Recognition of a glutathione S-transferase family protein by a nanobody

A protein surface that mixes hydrocarbon with polar groups sets a binder two tasks: to cover the nonpolar side chains, and to replace the hydrogen bonds that buried polar atoms once made to water. The site studied here, on a glutathione S-transferase family protein from Alphaproteobacteria, posed both across helix, strand and loop. All structures were predicted, and the binding outcomes were computed from them rather than measured.

Target sequence: MTEKSPALVLFTGPTSPFARMAQVVGTELGIAFESRTIDVYSAEFLDEFNPLRQIPTLVIDGKTAIFDSRTIFAYFDAISGKSSFSPGDDFAQMSRISLFLGLTEACLHYRMSIILPENERSEANIEKLRVRMNRSLDFLEAHAQETTEGNFRLEQIVAACTLEYIDYRYSHEWRLRCPRLDTWVKTFSQRPSMMESRPSE

Starting nanobody: QVQLVESGGGLVQAGGSLRLSCGASGTDSPPHNMGWYRQASGKQRELVASITIYGNIKYADSVKGRFTISRDNAKNTVYLQMNSLKPEDTAVYYCKALGTYNGFVSWYWGQGTQVTVSS

The predicted pose of the binder on its target:
């Protein structure tokens, strides 16, 4: 009989928004993979695969690693063989994906700042991050139809995971600022892939 | 040292058939995607057919119903059965695979095999 397909292991964490995006993409594209939750801060084994020791990291047959999340999205798209989420040369969609990913990063940095002891925090940096997140949300809401309309695609997964991460680590108040995105994400989040990957501690 | 080696090309009369084979060697894992592209003289290389390890298949519109792609995962080999060949199918046919080697994933190409369909 034939040798079985390469084993895919996606290393993930319970609260990582980027790992969640990779999980959702892989699930929606019908990719066979194992999700393995780790504590990235203590996962020394990961260093031989990803020298940044970051999640998500996708490992093929215990040998070949693919990272970061954008590369994993592209790999999953390539091996699925389906009409893809990937924007190709749609530079406008590429820019919106970059903005959602950057917003997610800002939210992560905001979270990392506010959990520090008070004497180790930079109020100026926290405010800078808060302004960046709100400005980015306002921009995305002003162009909400670009995200919420059209075919199911990568941008929408990234957007939904970003918006729910903001709920999780920043504030629910974005929903009042962004009523069009709010309405859309409430429906999008009902997808099984989104429900089963929701962050928790 | 990933190598993709095509075989089965040649000269055939219109209406005839050829079967191309492409074996992949030197990969750390079986290639996920394998496929065939072709390049006619003076034209851009174009997709003919591709197949994923999950069995998802794509064909160019110009070959649908005439060409069939298949793969043998045990041999890391992809096949292209070309029936009802037309002079327009004359081209160099290239194998392409998404392979793993030495810690990295990349697209690899074969050197190509000539298919010539005489009228």
């Amino acid at each position: 009989m034939t040798e079985k397909s390469p084993a895919l292991v996606l290393f993930t964490g319970p609260t990582s928004p980027f790992a969640r995006m990779a999980q959702v993409v892989g699930t929606e594209l019908g990719i066979a993979f194992e999700s393995r939750t780790i504590d990235v801060y203590s996962a020394e084994f990961l260093d031989e695969f990803n020298p940044l020791r970051q999640i998500p990291t996708l490992v093929i047959d215990g040998k070949t690693a693919i990272f970061d999340s954008r590369t994993i999205f592209a790999y999953f798209d390539a091996i699925s063989g389906k009409s893809s989420f990937s924007p190709g040369d749609d530079f406008a969609q590429m820019s919106r994906i970059s903005l959602f990913l950057g917003l997610t990063e800002a939210c992560l940095h905001y979270r990392m700042s506010i959990i520090l002891p008070e004497n180790e925090r930079s109020e100026a940096n926290i405010e800078k991050l808060r302004v960046r997140m709100n400005r980015s949300l306002d921009f995305l809401e002003a162009h909400a139809q670009e995200t919420t309309e059209g075919n199911f695609r990568l941008e929408q997964i990234v957007a939904a995971c970003t918006l729910e991460y903001i709920d999780y680590r920043y504030s629910h108040e974005w929903r009042l600022r962004c009523p069009r995105l709010d309405t859309w994400v409430k429906t999008f989040s009902q997808r099984p892939s989104m429900m089963e990957s929701r962050p928790s501690e | 040292q990933v190598q993709l080696v095509e075989s089965g090309g040649g000269l055939v009369q219109a209406g005839g058939s050829l079967r191309l084979s492409c074996g992949a060697s030197g990969t750390d894992s079986p290639p996920h995607n394998m496929g065939w592209y072709r390049q006619a003289s003076g034209k851009q290389r174009e997709l003919v057919a591709s197949i994923t390890i999950y069995g998802n298949i794509k064909y160019a519109d110009s070959v649908k119903g005439r060409f069939t792609i298949s793969r043998d995962n045990a041999k890391n080999t992809v096949y292209l059965q070309m029936n009802s060949l037309k002079p327009e199918d004359t081209a160099v046919y290239y194998c392409k695979a998404l392979g793993t080697y030495n810690g990295f994933v990349s697209w690899y190409w074969g050197q190509g095999t000539q298919v010539t369909v005489s009228s």

Numbering runs sequentially along each chain, not by an antibody scheme. Initially, the binder's CDR1 loop lay against target Pro6, CDR2 against target Ile31 and Ile79, and CDR3 across target Thr64, Ile66 and Tyr75. Each mutant was made from the best binder so far, called the parent sequence.

(1) As for Phe104→Leu, the binder ended up with worse predicted binding. Either side chain at this CDR3 position only grazed target Thr64, so the local contacts did not explain the result. Farther away, binder Pro30 lost its packing against target Pro6.

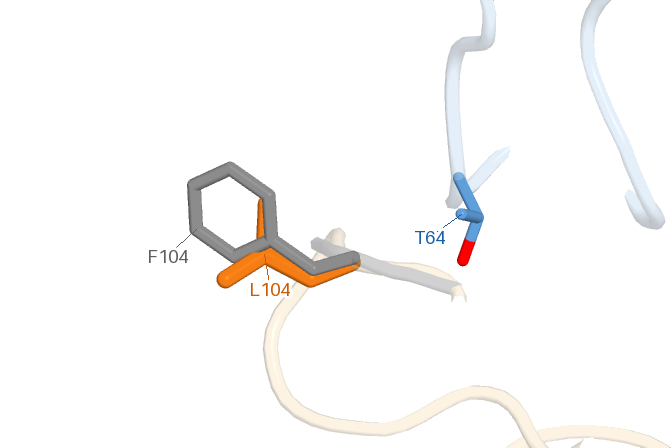
Phe104→Leu beside target Thr64, with the old side chain in gray, the new one in orange and the target in blue. Dashes in these pictures mark polar contacts in a single prediction; the text goes by what most predictions agree on, which may be fewer bonds.

(2) The binder bearing Pro30→Ile + Val105→Tyr was predicted to underperform the parent sequence by a wide margin. Binder Pro30 had rested on target Pro6, and binder Val105 on target Ile66 and Tyr75, but the mutant could not be placed reliably. A loosened CDR1 or an oversized ring in CDR3 might have been responsible.

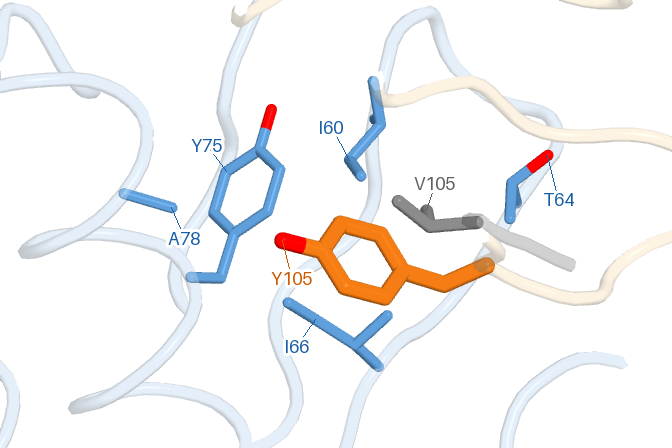
Val105→Tyr among target Ile60, Thr64, Ile66, Tyr75 and Ala78.

(3) When Pro30→Val + Lys58→Arg was introduced, modelled binding weakened. Valine only brushed target Pro6, where proline had packed, and neighbouring binder Ser29 lost its hydrogen bond to target Asp61. Arginine, like lysine, scarcely reached target Gly81 from CDR2. Proline's constrained backbone may have organized CDR1, although neither mutation was tested alone.

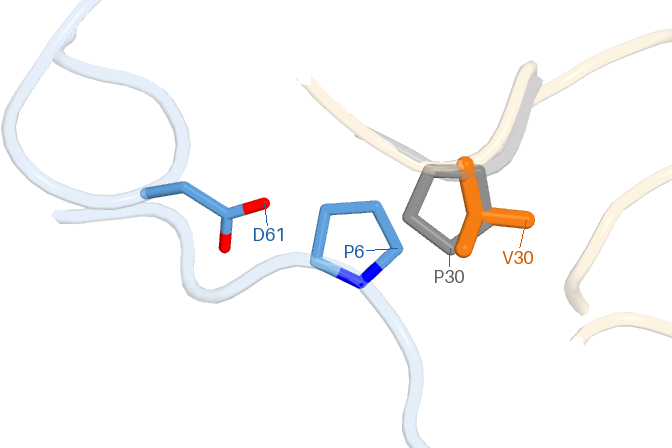
Pro30→Val near target Pro6 and Asp61.

(4) The sequence containing Thr100→Trp was computed to bind far more loosely. The threonine, in CDR3, had lain against target Thr64; with tryptophan, no dependable binding arrangement emerged. The indole was probably too large for the space beside the target strand.

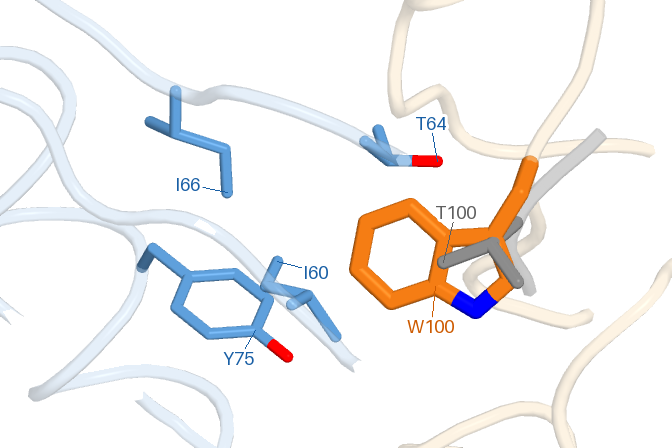
Thr100→Trp with target Ile60, Thr64, Ile66 and Tyr75.

(5) Val105→Asn yielded a binder expected to grip the target much less firmly than the parent sequence. Valine had bridged target Ile66 and Tyr75, and without it the binder's position became uncertain. An amide on this nonpolar patch would presumably give up water without finding adequate hydrogen-bond partners.

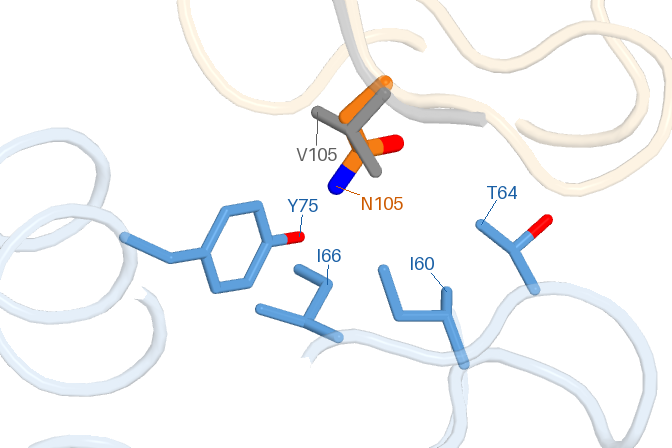
Val105→Asn, superimposed on the parent's pose, with target Ile60, Thr64, Ile66 and Tyr75.

(6) The predicted effect of Ser29→Thr on binding was strongly negative. This CDR1 serine had touched target Pro6 and hydrogen-bonded to target Asp61, whereas the mutant gave no trustworthy complex. Since threonine retained the hydroxyl, its extra methyl group may have crowded the site or altered the loop's conformation.

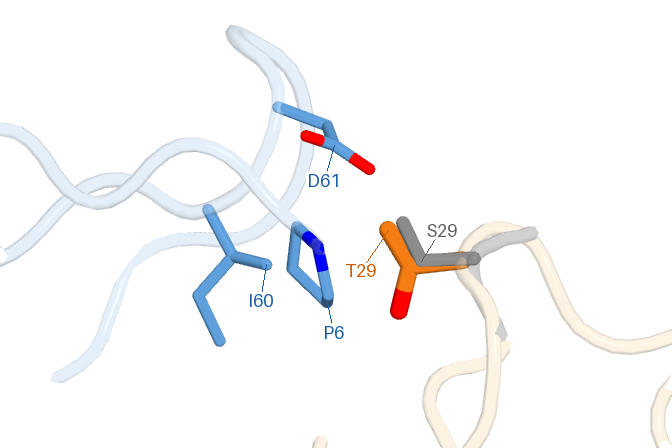
Ser29→Thr beside target Pro6, Ile60 and Asp61.

(7) As for Ser29→Tyr + Phe104→Asp, computed binding ended up far worse. No convincing pose remained. A large ring had replaced the serine next to target Pro6 and Asp61, and a charge had replaced the phenyl group near target Thor64; either could have been disruptive.

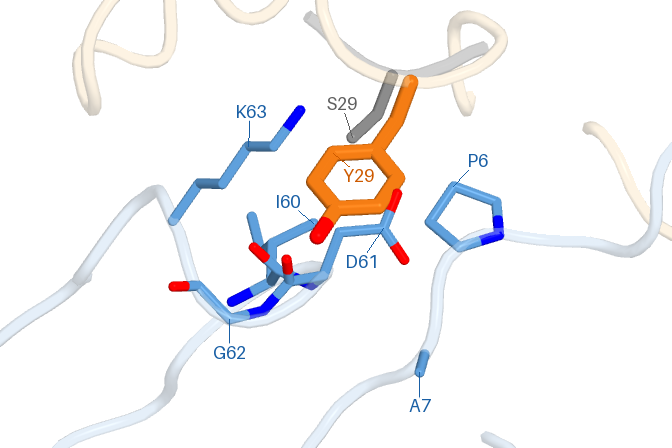
Ser29→Tyr, superimposed on the parent's pose, near target Pro6, Ala7 and Ile60 through Lys63.

(8) The binder bearing Gly103→Ala + Phe104→Leu underperformed the parent sequence in the prediction. Alanine kept glycine's glancing contact with target Thr64 and Ala65 and just reached target Lys63, while leucine stayed marginal to target Thr64. These contacts explained little, and Phe104→Leu had already been unfavorable alone.

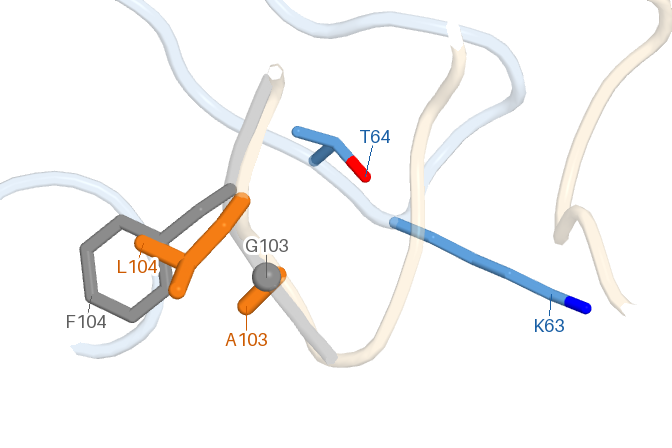
Gly103→Ala + Phe104→Leu beside target Lys63 and Thr64.

(9) When Asn33→Tyr + Val105→Leu was introduced, predicted binding improved, and this mutant became the parent sequence. Leucine preserved the packing on target Ile66 and Tyr75, perhaps filling that patch better, while tyrosine gave up asparagine's hydrogen bond to the backbone of target Ala78. Elsewhere, binder Trp107 settled on target Ala78, binder Thr52 gained a hydrogen bond to the backbone of target Ile79, and binder His32 exchanged packing on target Ile79 for target Ile60. Binder Ser29 and Pro30 ceased to pack on target Pro6. With so broad a rearrangement, neither mutation could be credited separately.

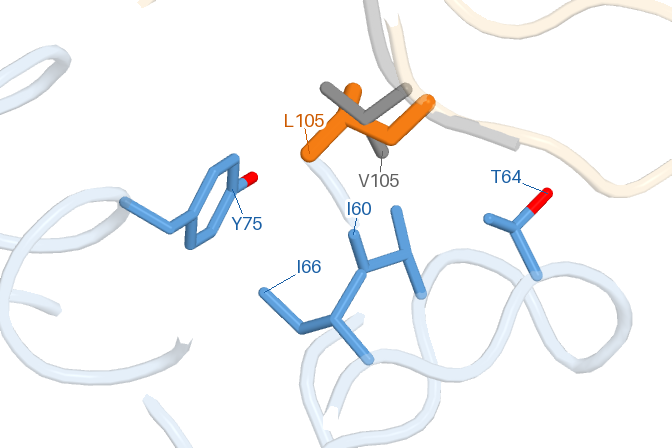
Val105→Leu among target Ile60, Thr64, Ile66 and Tyr75.

(10) The sequence containing Thr52→Asn was modelled as binding more loosely. Both residues, in CDR2, lay against target Ile79 and hydrogen-bonded to its backbone, so the contacts left the decline unexplained.

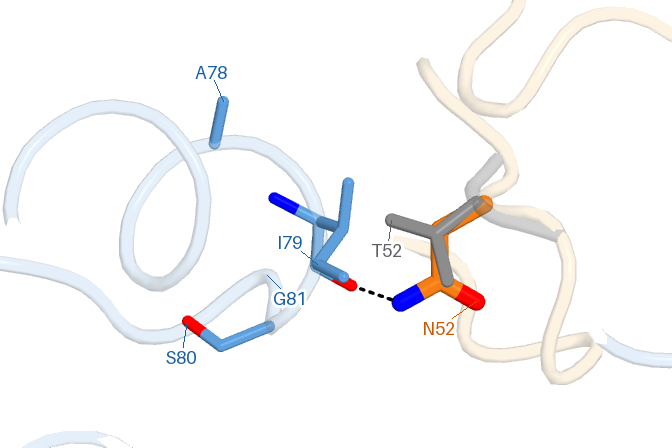
Thr52→Asn alongside target Ala78, Ile79, Ser80 and Gly81.

(11) Tyr54→Leu + Gly103→Asn yielded a binder predicted to grip more firmly, and both mutations were carried forward. Leucine maintained CDR2's packing on target Ile31 and Ile79, although tyrosine's hydrogen bond to the backbone of target Ala32 disappeared. Where glycine had hardly engaged, asparagine packed against target Lys63 and used its own backbone to hydrogen-bond to target Thr64. Binder Asn56 gained a hydrogen bond to the backbone of target Ile79, while binder Thr100 eased off target Thor64. The closer hold on the strand plausibly helped, but the two mutations were not separated.

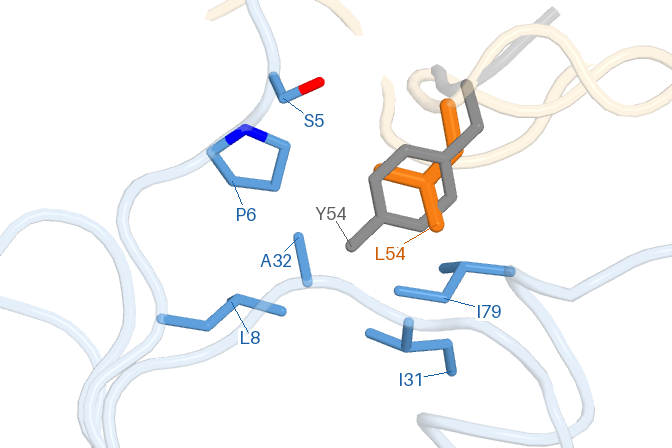
Tyr54→Leu with target Ser5, Pro6, Leu8, Ile31, Ala32 and Ile79.

(12) The computed effect of Tyr33→Asn + Asn103→Ser on binding was negative. Restored binder Asn33 recovered its hydrogen bond to the backbone of target Ala78 and packed on target Ile79, but serine lost the hold on target Lys63 and Thr64. Binder Leu98 and Trp107 also lost their packing on the target helix, and binder Asn56 its bond to target Ile79. Gains elsewhere, including a hydrogen bond from binder Ser29 to target Asp61, apparently did not compensate.

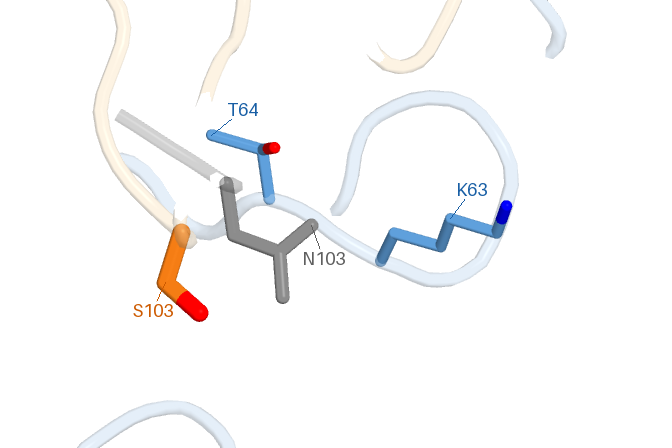
Asn103→Ser beside target Lys63 and Thr64.

(13) As for Thr100→Ile, the binder ended up with better predicted binding and became the parent sequence. Threonine had by now only skimmed target Thr64; isoleucine did likewise and also reached lightly to target Ile60. Such faint contacts offered little explanation, though a compact, branched hydrocarbon may have suited these surroundings better than a hydroxyl or the bulky indole tried earlier.

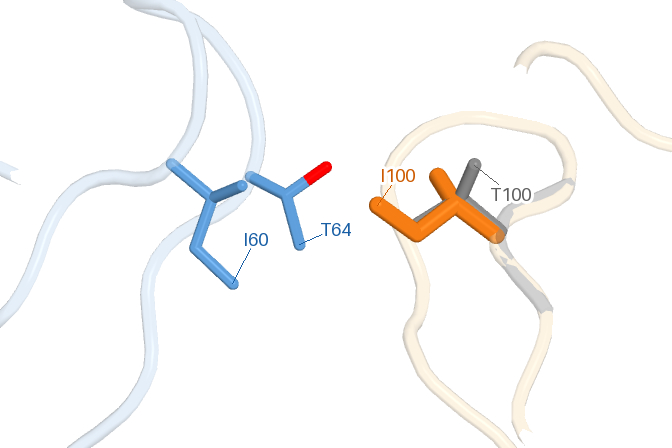
Thr100→Ile near target Ile60 and Thr64.

(14) The binder bearing Leu54→Tyr + Asn103→Ala was computed to underperform the parent sequence. Tyrosine kept contact with target Ile79 and added packing on target Ser5 and Pro6, whereas alanine lost target Lys63 and merely brushed target Thor64. The loss along the strand may have outweighed the ring's wider reach, or tyrosine itself may have fitted less well.

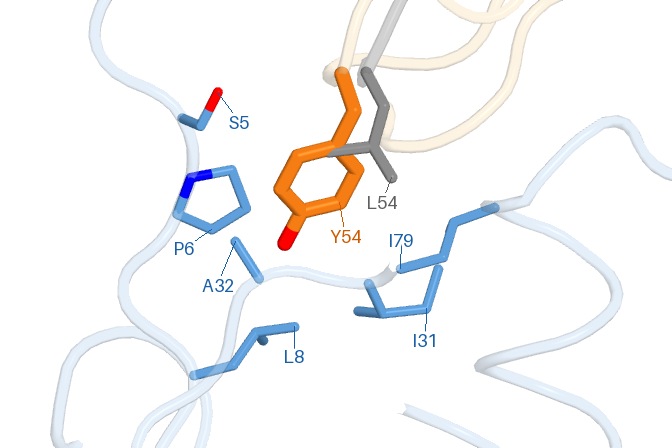
Leu54→Tyr with target Ser5, Pro6, Leu8, Ile31, Ala32 and Ile79.

(15) When Thr52→Asn was introduced into this later parent sequence, modelled binding stayed about the same, and the mutation was not retained. Asparagine kept threonine's contacts with target Ile79 and added hydrogen bonds to the backbone of target Ala78 and Ser80. Binder Lys58 and Asn103 also gained hydrogen bonds, but binder Asn56 lost its own to target Ser80. The new bonds may only have repaid the cost of displacing water.

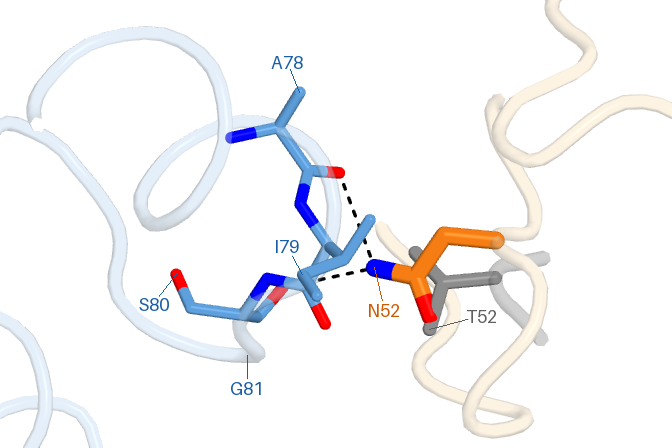
Thr52→Asn next to target Ala78, Ile79, Ser80 and Gly81.

(16) The sequence containing Asn102→Arg was predicted to bind about as tightly as the parent sequence, which was kept. Neither side chain made a persistent contact from this CDR3 position, so the added charge presumably had little to act on.

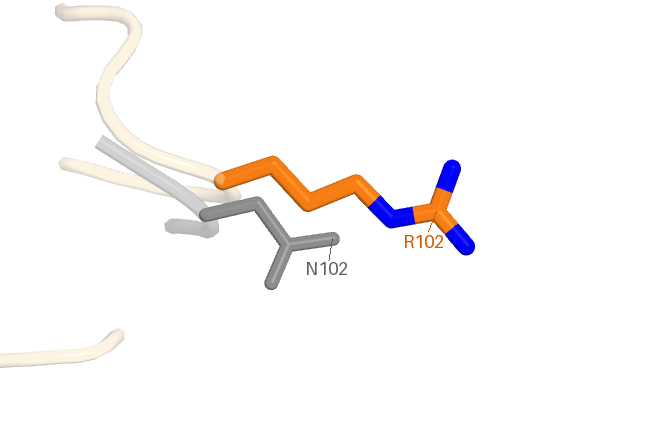
Asn102→Arg, with no target residue close enough to be drawn.

(17) Ile100→Thr + Asn103→Lys yielded a binder expected to grip far less firmly. Threonine packed on target Thor64, but lysine only grazed target Lys63, Thr64 and Ala65. Undoing the favorable isoleucine probably accounted for part of the loss; giving up asparagine's packing and placing a positive charge near target Lys63 may have added the rest.

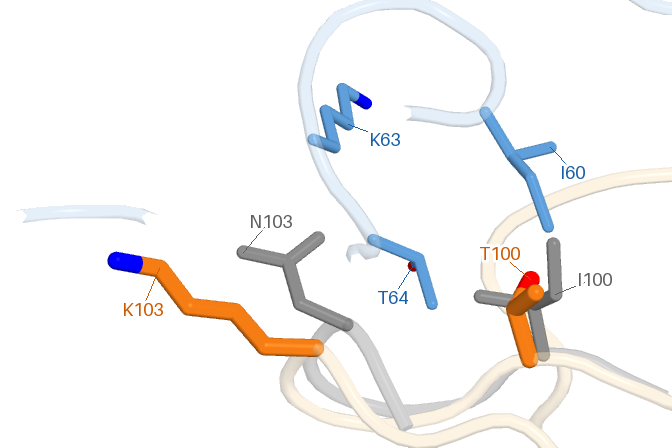
Ile100→Thr + Asn103→Lys with target Ile60, Lys63 and Thr64.

The best design was mutant 13, which carried Asn33→Tyr + Tyr54→Leu + Thr100→Ile + Gly103→Asn + Val105→Leu. Its interface was modelled with confidence, and its predicted binding far exceeded that of the starting nanobody.

Final sequence: QVQLVESGGGLVQAGGSLRLSCGASGTDSPPHYMGWYRQASGKQRELVASITILGNIKYADSVKGRFTISRDNAKNTVYLQMNSLKPEDTAVYYCKALGIYNNFLSWYWGQGTQVTVSS

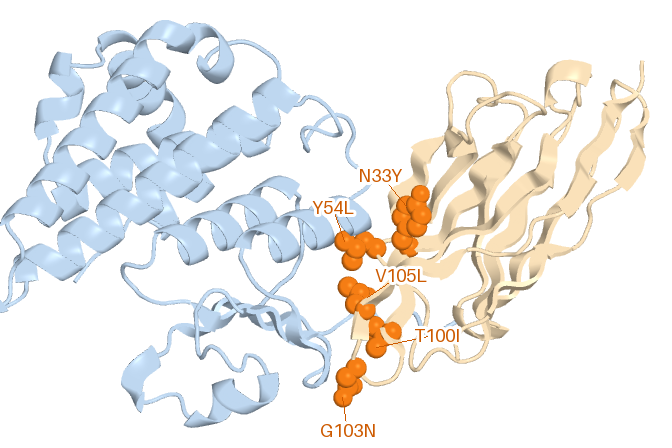
The final complex, with the target in pale blue, the binder in pale orange and the side chains that differ from the start as orange spheres.

Against this target, the predictions favored medium-sized aliphatic side chains over the nonpolar surface: binder Leu105 on target Ile66 and Tyr75, binder Leu98 on target Tyr75, binder Leu54 on target Ile79, binder Ile53 on target Pro6, and binder Ile100 near target Ile60. Binder Trp107 covered target Ala78. Polar residues completed the interface, with binder His32 hydrogen-bonded to target Tyr75, binder Thr52 and Asn56 bonded to the backbone of target Ile79 and Ser80, and binder Asn103 against target Lys63. Of the retained mutations, only Thr100→Ile was shown to help on its own.

Within the binder, the predictions disfavored tryptophan at 100, asparagine at 105, threonine at 29 and leucine at 104, and found no advantage in asparagine at 52. On the weaker evidence of paired mutations, they also argued against replacing Pro30, placing tyrosine at 29 or 105, or exchanging Asn103 for a smaller or positively charged residue.